Minibinder swaps against a Flavobacteriaceae FliL family protein

The binder covered a group of β-strands, and part of a neighbouring helix, on a flagellar basal body-associated FliL family protein from Flavobacteriaceae. The target sequence may represent a single domain, and the binder was 88 residues long. All structures and binding outcomes here were computed, not measured.

Target: MKKITLLLTLLILLNCKSKNDFEGQFLSVMETTTLDANGNTVEFNIGFTVEFEQTENQDCLVESKDELNSTLIEPMIRNVIRGYVGKLDNEGIETIDKEDVKAEINNQLSEGNISLNAKSFVDCPLKISMFTITRRN

Starting binder: GYILRSPKAKMSKEKLKELVEKLKKEYGGLYDYDTAEHGNMIFVDFPDLSDEEQLEMMKKMKAEFIKALKEEGFDVDDDDVIIIPPNN

Predicted complex (target, then binder):
Amino acid sequence: MKKITLLLTLLILLNCKSKNDFEGQFLSVMETTTLDANGNTVEFNIGFTVEFEQTENQDCLVESKDELNSTLIEPMIRNVIRGYVGKLDNEGIETIDKEDVKAEINNQLSEGNISLNAKSFVDCPLKISMFTITRRN
Amino acid sequence: GYILRSPKAKMSKEKLKELVEKLKKEYGGLYDYDTAEHGNMIFVDFPDLSDEEQLEMMKKMKAEFIKALKEEGFDVDDDDVIIIPPNN
């Protein structure tokens, strides 16, 4: 009994550290609706992964992935999308480079107030590592 | 829409694009994709298909994704590509 419990405890600790070092932390999907420069509705499907930047020999603890996502990351993504799309007509929207959108999202995630708010959920830097966006209409 | 994700095996963005073009030609649908240090992700939407029909298509495309990863030299099996359904 004691030997098995000790072994299981050791295995759990080792597995947790290895997993945090090498994989994205979570994936989410979302929909967003916004308006173009002419007031027309534009709808997107978005998929993304959130990675937590690990440093040497450091675990990355995340207190609430769902709350981090719903209160910070998704609203920030919606805000960035609105900023790009609201300035463009229909033809302009088709010219948006998603790498520019992804880079702006990551820039905002690293900025002051956003970075501080993220620390209430996670104790290491985070970024959007993969980003997909498709228009529905 | 559905996501196919390979969290531990990563082909280059060029090879992923080739796979996506093959899938689009073979199955139709709306696609986007991305890659990062820790894998590949393909988003697929079939707005005119039922959830059951889309899942059946995802299973076929998952097999193609695994095949493509093996052709690139990765040691993968069925568990290394994940089908993620939409949130409802």
């Amino acid at each position: 009994m004691k030997k098995i419990t000790l072994l299981l405890t050791l295995l759990i600790l080792l597995n947790c550290k290895s997993k945090n070092d090498f994989e994205g932390q979570f994936l989410s999907v979302m929909e967003t609706t916004t308006l173009d420069a002419n007031g027309n509705t534009v709808e997107f499907n978005i998929g993304f992964t959130v990675e937590f930047e690990q440093t040497e020999n450091q675990d990355c603890l995340v207190e609430s992935k769902d709350e981090l996502n719903s209160t910070l990351i998704e609203p920030m993504i919606r805000n960035v999308i609105r900023g790009y799309v609201g300035k463009l007509d229909n033809e302009g929207i088709e010219t948006i480079d998603k790498e520019d959108v992804k880079a702006e999202i990551n820039n905002q995630l690293s900025e002051g107030n956003i970075s501080l708010n993220a620390k209430s959920f996670v104790d290491c830097p985070l970024k959007i590592s993969m980003f997909t966006i498709t228009r529905r209409n | 829409g559905y996501i196919l994700r390979s969290p531990k095996a990563k082909m280059s963005k060029e090879k992923l694009k080739e796979l996506v073009e093959k899938l689009k030609k073979e199955y139709g649908g709306l696609y986007d994709y991305d890659t990062a240090e820790h894998g590949n992700m393909i988003f697929v939407d079939f707005p005119d298909l039922s959830d059951e029909e889309q899942l059946e298509m995802m299973k076929k495309m998952k097999a193609e994704f695994i095949k493509a990863l093996k052709e690139e030299g990765f040691d993968v099996d069925d568990d290394d590509v994940i089908i993620i359904p939409p949130n409802n």

Each mutant carried one or more swaps in the binder and was compared with the parent, meaning the best design up to that point.

Mutant 1. Y33Q changed a residue in the binder's second strand whose backbone hydrogen-bonded to target K98. The prediction flagged a possible affinity loss. Q33 kept that bond, while binder K13 lost its salt bridge to target E99. The contacts did not clearly explain the drop, though the ring may have supported the binder's own fold.

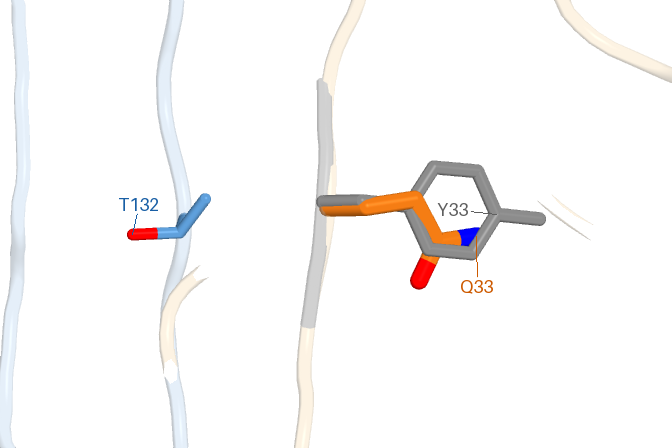
Y33Q near target T132, with the old side chain in gray, the new one in orange and the target in blue. Dashes in these pictures mark polar contacts in a single prediction; the text goes by what most predictions agree on, which may be fewer bonds.

Mutant 2. K8R/M41F altered loop residue K8, which only grazed target E23, and third-strand M41, which lay against target L27, F48 and M130. Per the model, binding moved downward. R8 made no lasting contact, F41 also reached target G47, T49 and T132, and binder N87 left target V29. A rigid ring may have fitted less well than flexible methionine, but neither swap was tested alone.

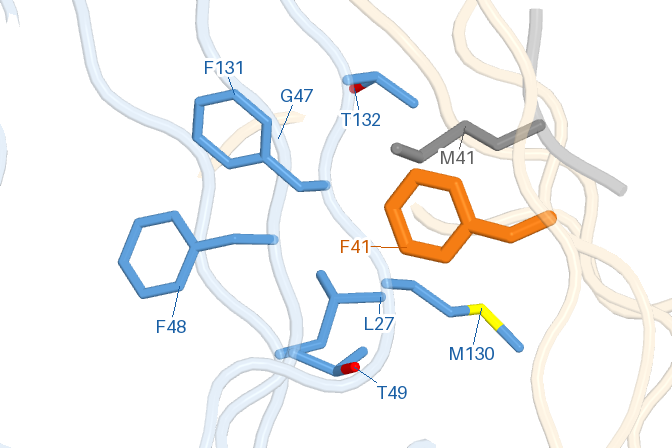
M41F among target L27, G47, F48, T49, M130 and T132.

Mutant 3. D34V replaced a second-strand aspartate that formed a salt bridge with target K102, rested on M130 and hydrogen-bonded to the F131 backbone, close to the like charge of E99. Predicted affinity declined sharply. The mutant could not be placed reliably on the target, probably because valine offered neither the charge nor the polar side chain.

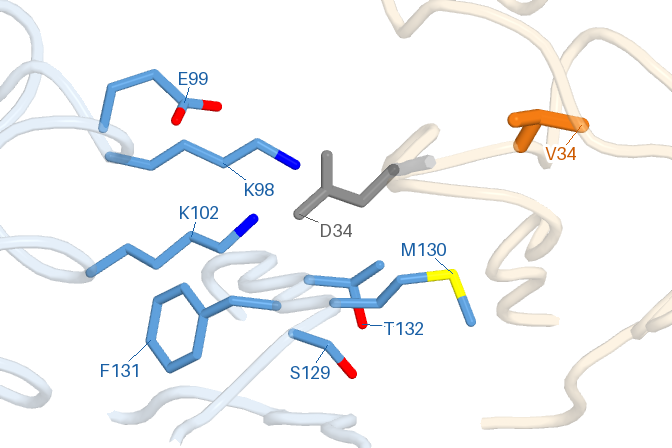
D34V laid onto the parent's pose, beside target E99, K102, M130 and F131.

Mutant 4. I3F changed a first-strand residue that sat against target L27 and V29. The modelled interaction was essentially unaffected. F3 kept those neighbours and added target G47, and binder M41 reached target T49. This hydrophobic spot apparently had room for a ring without rewarding it, so I3 stayed.

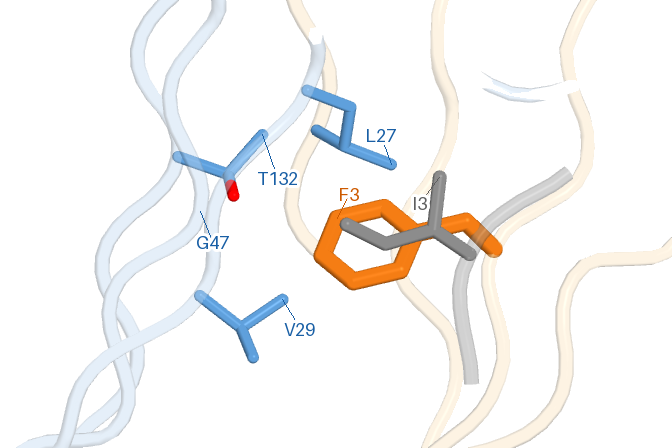
I3F with target L27, V29 and G47.

Mutant 5. H38N replaced a loop histidine that leaned on target E51. The model flagged a possible affinity gain. N38 hydrogen-bonded to target Q25, E51 and S129, although binder N87 lost touch with target V29. A small amide, able to donate and accept hydrogen bonds, seemed to suit this polar patch. The mutant became the parent.

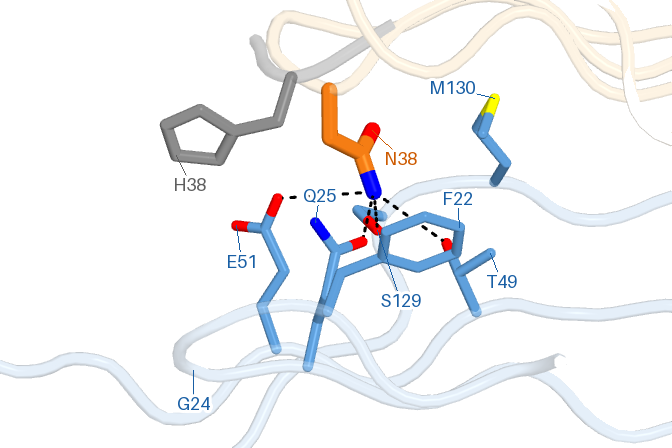
H38N with target Q25, T49, E51 and S129.

Mutant 6. D45S shortened a third-strand residue that hydrogen-bonded to target N45. Computed binding fell relative to the parent. S45 had no stable partner, and binder M41 came away from target L27. Serine was probably too short to keep contact here.

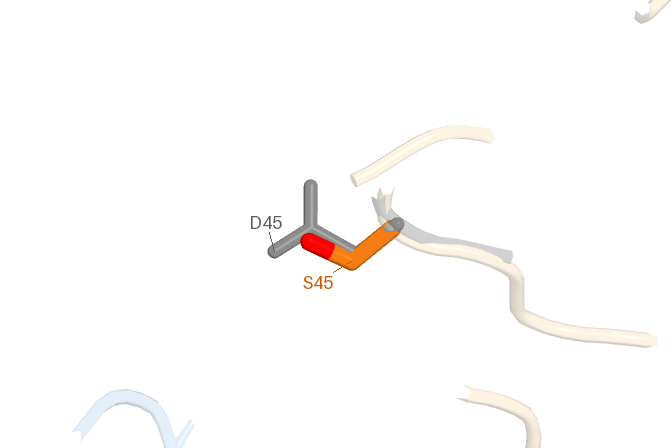
D45S with the old binder laid onto the new pose and no target residue close enough to draw.

Mutant 7. D34I/N40L replaced both the aspartate paired with target K102 and a third-strand asparagine that just brushed target M130. Affinity was predicted to decline steeply. No dependable pose emerged. Given D34V, removing the aspartate could have been enough, and the effect of N40L remained unknown.

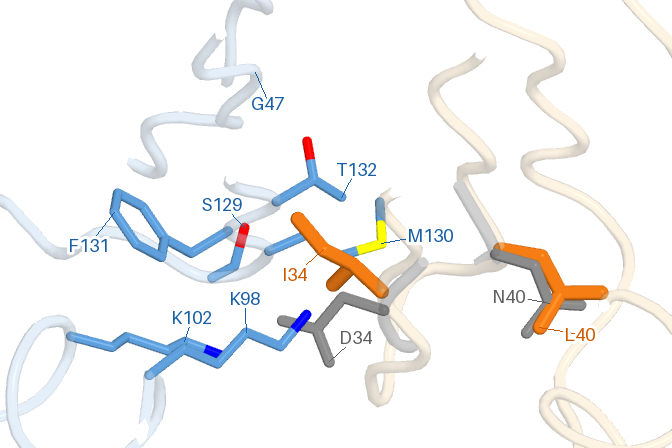
D34I/N40L laid onto the parent's pose, near target K102, M130 and F131.

Mutant 8. A36M enlarged a loop alanine that nestled against target S129 and M130. The predicted interaction suffered badly. The model found no convincing bound arrangement, suggesting that the loop sat too close to the target to accommodate a long side chain.

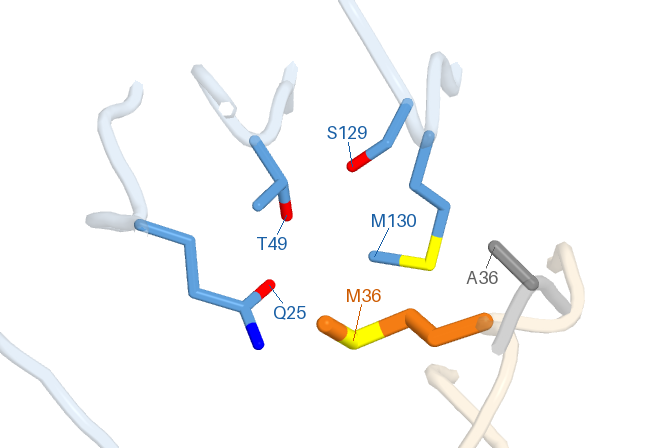
A36M beside target Q25, T49, S129 and M130.

Mutant 9. F43Q replaced a third-strand ring lying on target N45, T132 and T134. The prediction flagged a possible rise in affinity. Q43 kept those neighbours, added target I46, and hydrogen-bonded to T132, T134 and the backbone of N45 and G47. Binder M41 also gained contact with target T132, and binder D45 with target N45 and T134. The amide likely satisfied polar groups that the ring had merely covered. F43Q was carried forward.

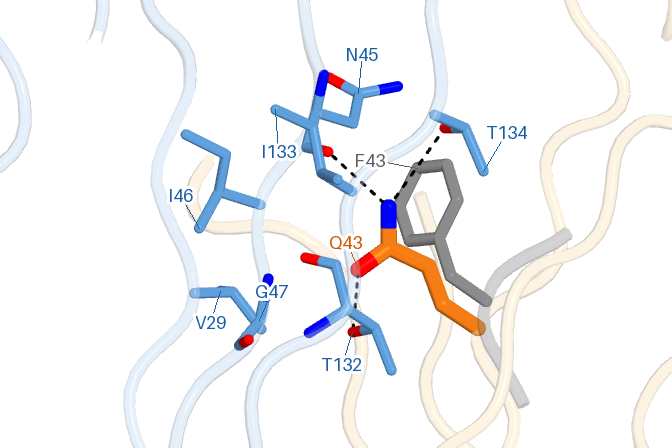
F43Q among target N45, I46, G47, T132 and T134.

Mutant 10. D34T put a small polar residue in place of the aspartate that engaged target K102 and the F131 backbone. Per the model, binding moved far downward. Again the pose was unreliable, so a hydroxyl apparently could not stand in for the carboxylate. Like valine and isoleucine, threonine is also β-branched, which left shape and charge entangled.

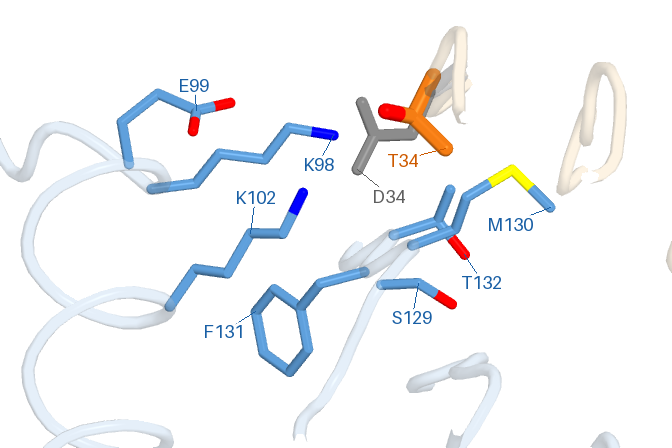
D34T laid onto the parent's pose, near target K102, M130 and F131.

Mutant 11. D32E lengthened a second-strand aspartate that formed a salt bridge with target K98, touched T132 and hydrogen-bonded to the I133 backbone. Expected affinity declined greatly. E32 kept the salt bridge and reached target T134, but the backbone bond vanished, and binder Q43 no longer rested on target N45. The extra methylene probably carried the carboxylate out of position.

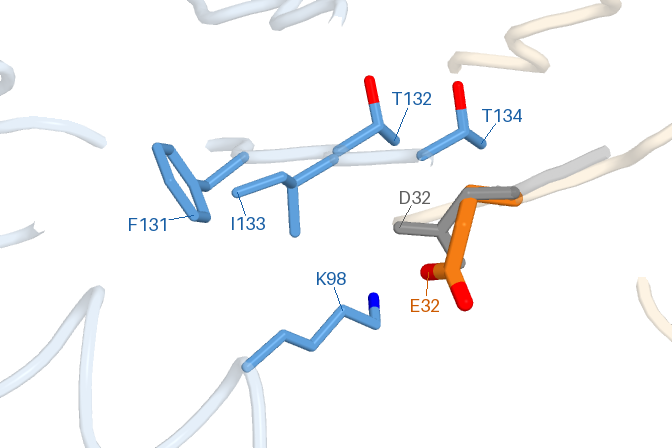
D32E with target K98, T132, I133 and T134.

Mutant 12. R5K changed a first-strand arginine that hydrogen-bonded to target Q25 and lay on L27 and M130. The computed interaction was about the same. K5 retained only L27, while binder N38 lost a hydrogen bond to target T49 and binder Q43 eased off target N45. The arginine's extra contacts seemed to add little, and the parent stood.

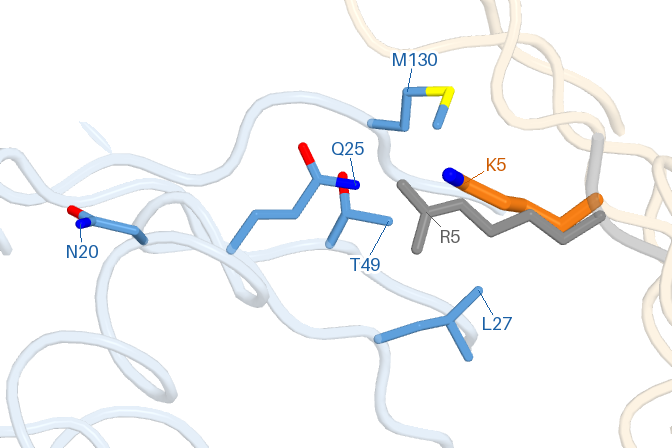
R5K with target Q25, L27 and M130.

Mutant 13. N40S/N87R altered N40, at the fringe of target M130, and loop residue N87, which by then touched target V29 and hydrogen-bonded to its backbone. The model flagged a possible affinity gain. S40 remained marginal, whereas R87 kept the backbone bond, hydrogen-bonded to target S28 and formed a salt bridge with helical E74. The arginine's reach and charge offered a plausible reason, but the swaps were never separated. Both entered the parent.

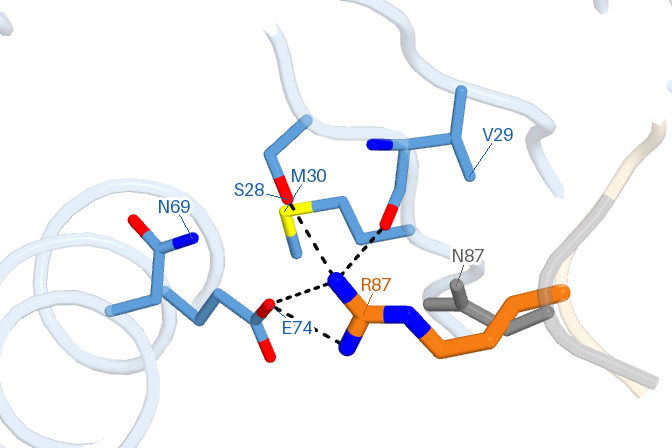
N87R with target S28, V29 and E74.

Mutant 14. L30F/D45F replaced second-strand L30, which skimmed target T134 and R135, and D45, which touched and hydrogen-bonded to target N45. Predicted binding moved neither up nor down. F30 stayed peripheral, and F45 lay on target N45 and R136. Binder G1 gained a backbone bond to target N45, while binder Q43 traded its bonds to target N45, G47 and T134 for one to the I133 backbone. Gains and losses may have cancelled, and neither swap was kept.

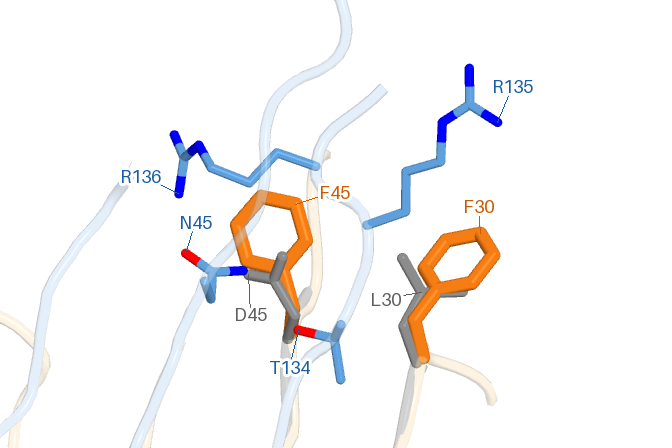
L30F/D45F near target N45, T134, R135 and R136.

Mutant 15. K13L replaced a lysine in the binder's first helix that paired with target E99. Modelled affinity held steady, and the parent was retained. L13 made no persistent contact, so the salt bridge appeared dispensable. That also made its loss an unlikely explanation for Y33Q.

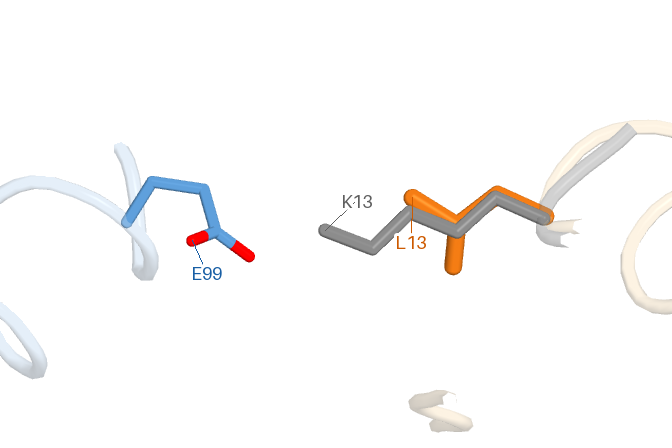
K13L near target E99.

Mutant 16. K13L/D34Q changed the partners of target E99 and K102 together. The predicted interaction suffered heavily. Q34 hydrogen-bonded to both and kept the contacts with target M130 and the F131 backbone, but the salt bridge was gone. Binder A36 left target S129, and binder M41 left target G47 and F48, though binder N38 gained target M130. Since K13L alone had been neutral, D34Q was the likely cause. Glutamine is not β-branched, which pointed to the missing negative charge as the problem shared by every swap at 34.

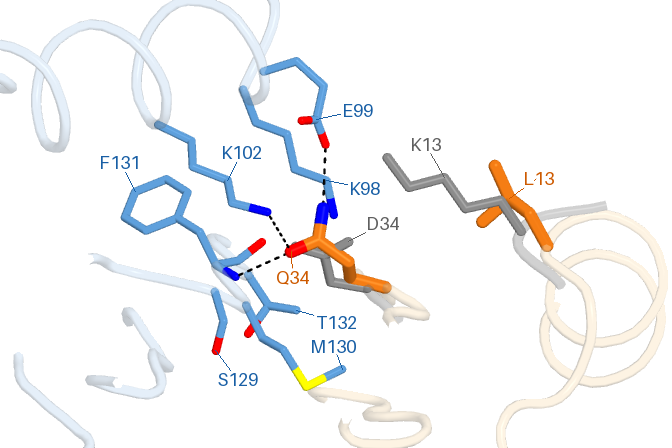
K13L/D34Q with target E99, K102, M130 and F131.

Mutant 17. R5Y replaced the arginine bonded to target Q25 and resting on L27. The prediction flagged probably no change in affinity. Y5 kept both contacts and added target T49 and M130, but binder N38 lost its bond to target T49, and binder M41 lost target F48 and F131. As with lysine, covering L27 seemed to suffice. R5 stayed.

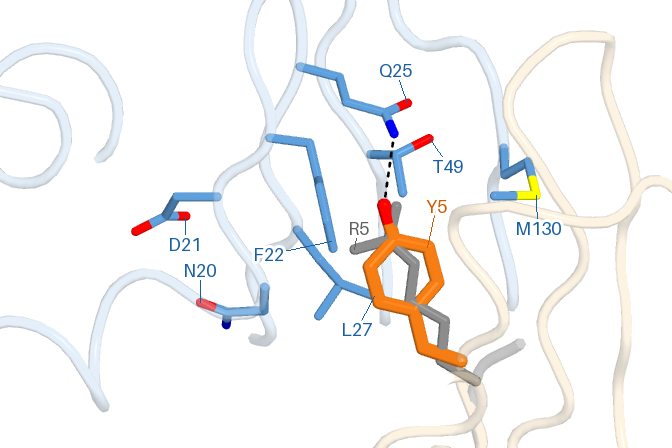
R5Y with target Q25, L27, T49 and M130.

Mutant 18. D32E was made on the newer parent, where D32 still engaged target K98, T132 and the I133 backbone. Per the model, binding dropped a long way. E32 kept the salt bridge and lay against target K98, T132, I133 and T134, yet again lacked the backbone hydrogen bond. Wider contact apparently could not replace aspartate's geometry.

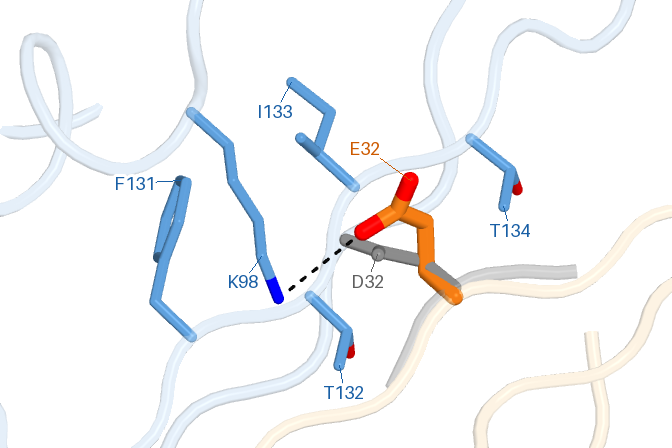
D32E beside target K98, T132, I133 and T134.

Mutant 19. S40P changed the third-strand serine that lightly touched target M130. Predicted affinity declined. P40 was just as marginal, but binder A36 lost target S129, and binder N38 lost its bonds to target T49 and S129. Proline restricts the backbone and lacks an amide hydrogen, so it may have distorted the adjoining loop.

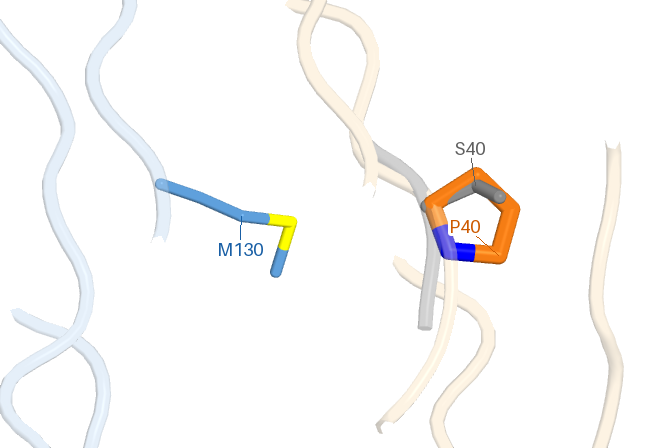
S40P beside target M130.

The best design overall was mutant 13, carrying H38N/N40S/F43Q/N87R. It had a confidently modelled interface and was predicted to bind far better than the start.

Final binder: GYILRSPKAKMSKEKLKELVEKLKKEYGGLYDYDTAENGSMIQVDFPDLSDEEQLEMMKKMKAEFIKALKEEGFDVDDDDVIIIPPRN

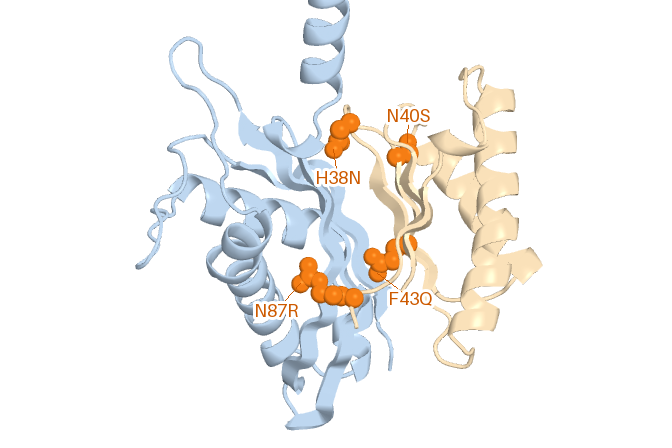
The final complex, with the target in pale blue, the binder in pale orange and the side chains that differ from the start as orange spheres.

Against this target, the predictions favored aspartates at binder positions 32 and 34, facing target K98 and K102 and bonding to the backbone of I133 and F131. Position 32 appeared to need the short side chain, and position 34 the negative charge. They also favored amides at 38, for the polar patch around target Q25, T49 and S129, and at 43, between the target strands bearing N45 and T132. Binder A36 was best left small, with M41 covering target F48 and M130, and Y33 retained. Arginine at 87, reaching target E74, was favored together with S40. Binder positions 3, 5 and 13 tolerated the swaps tried without gaining from them, and position 45 seemed to need enough size to reach target N45. The changes to avoid were glutamate at 32, neutral residues at 34, bulk at 36, glutamine at 33, proline at 40, serine at 45 and the K8R/M41F pair.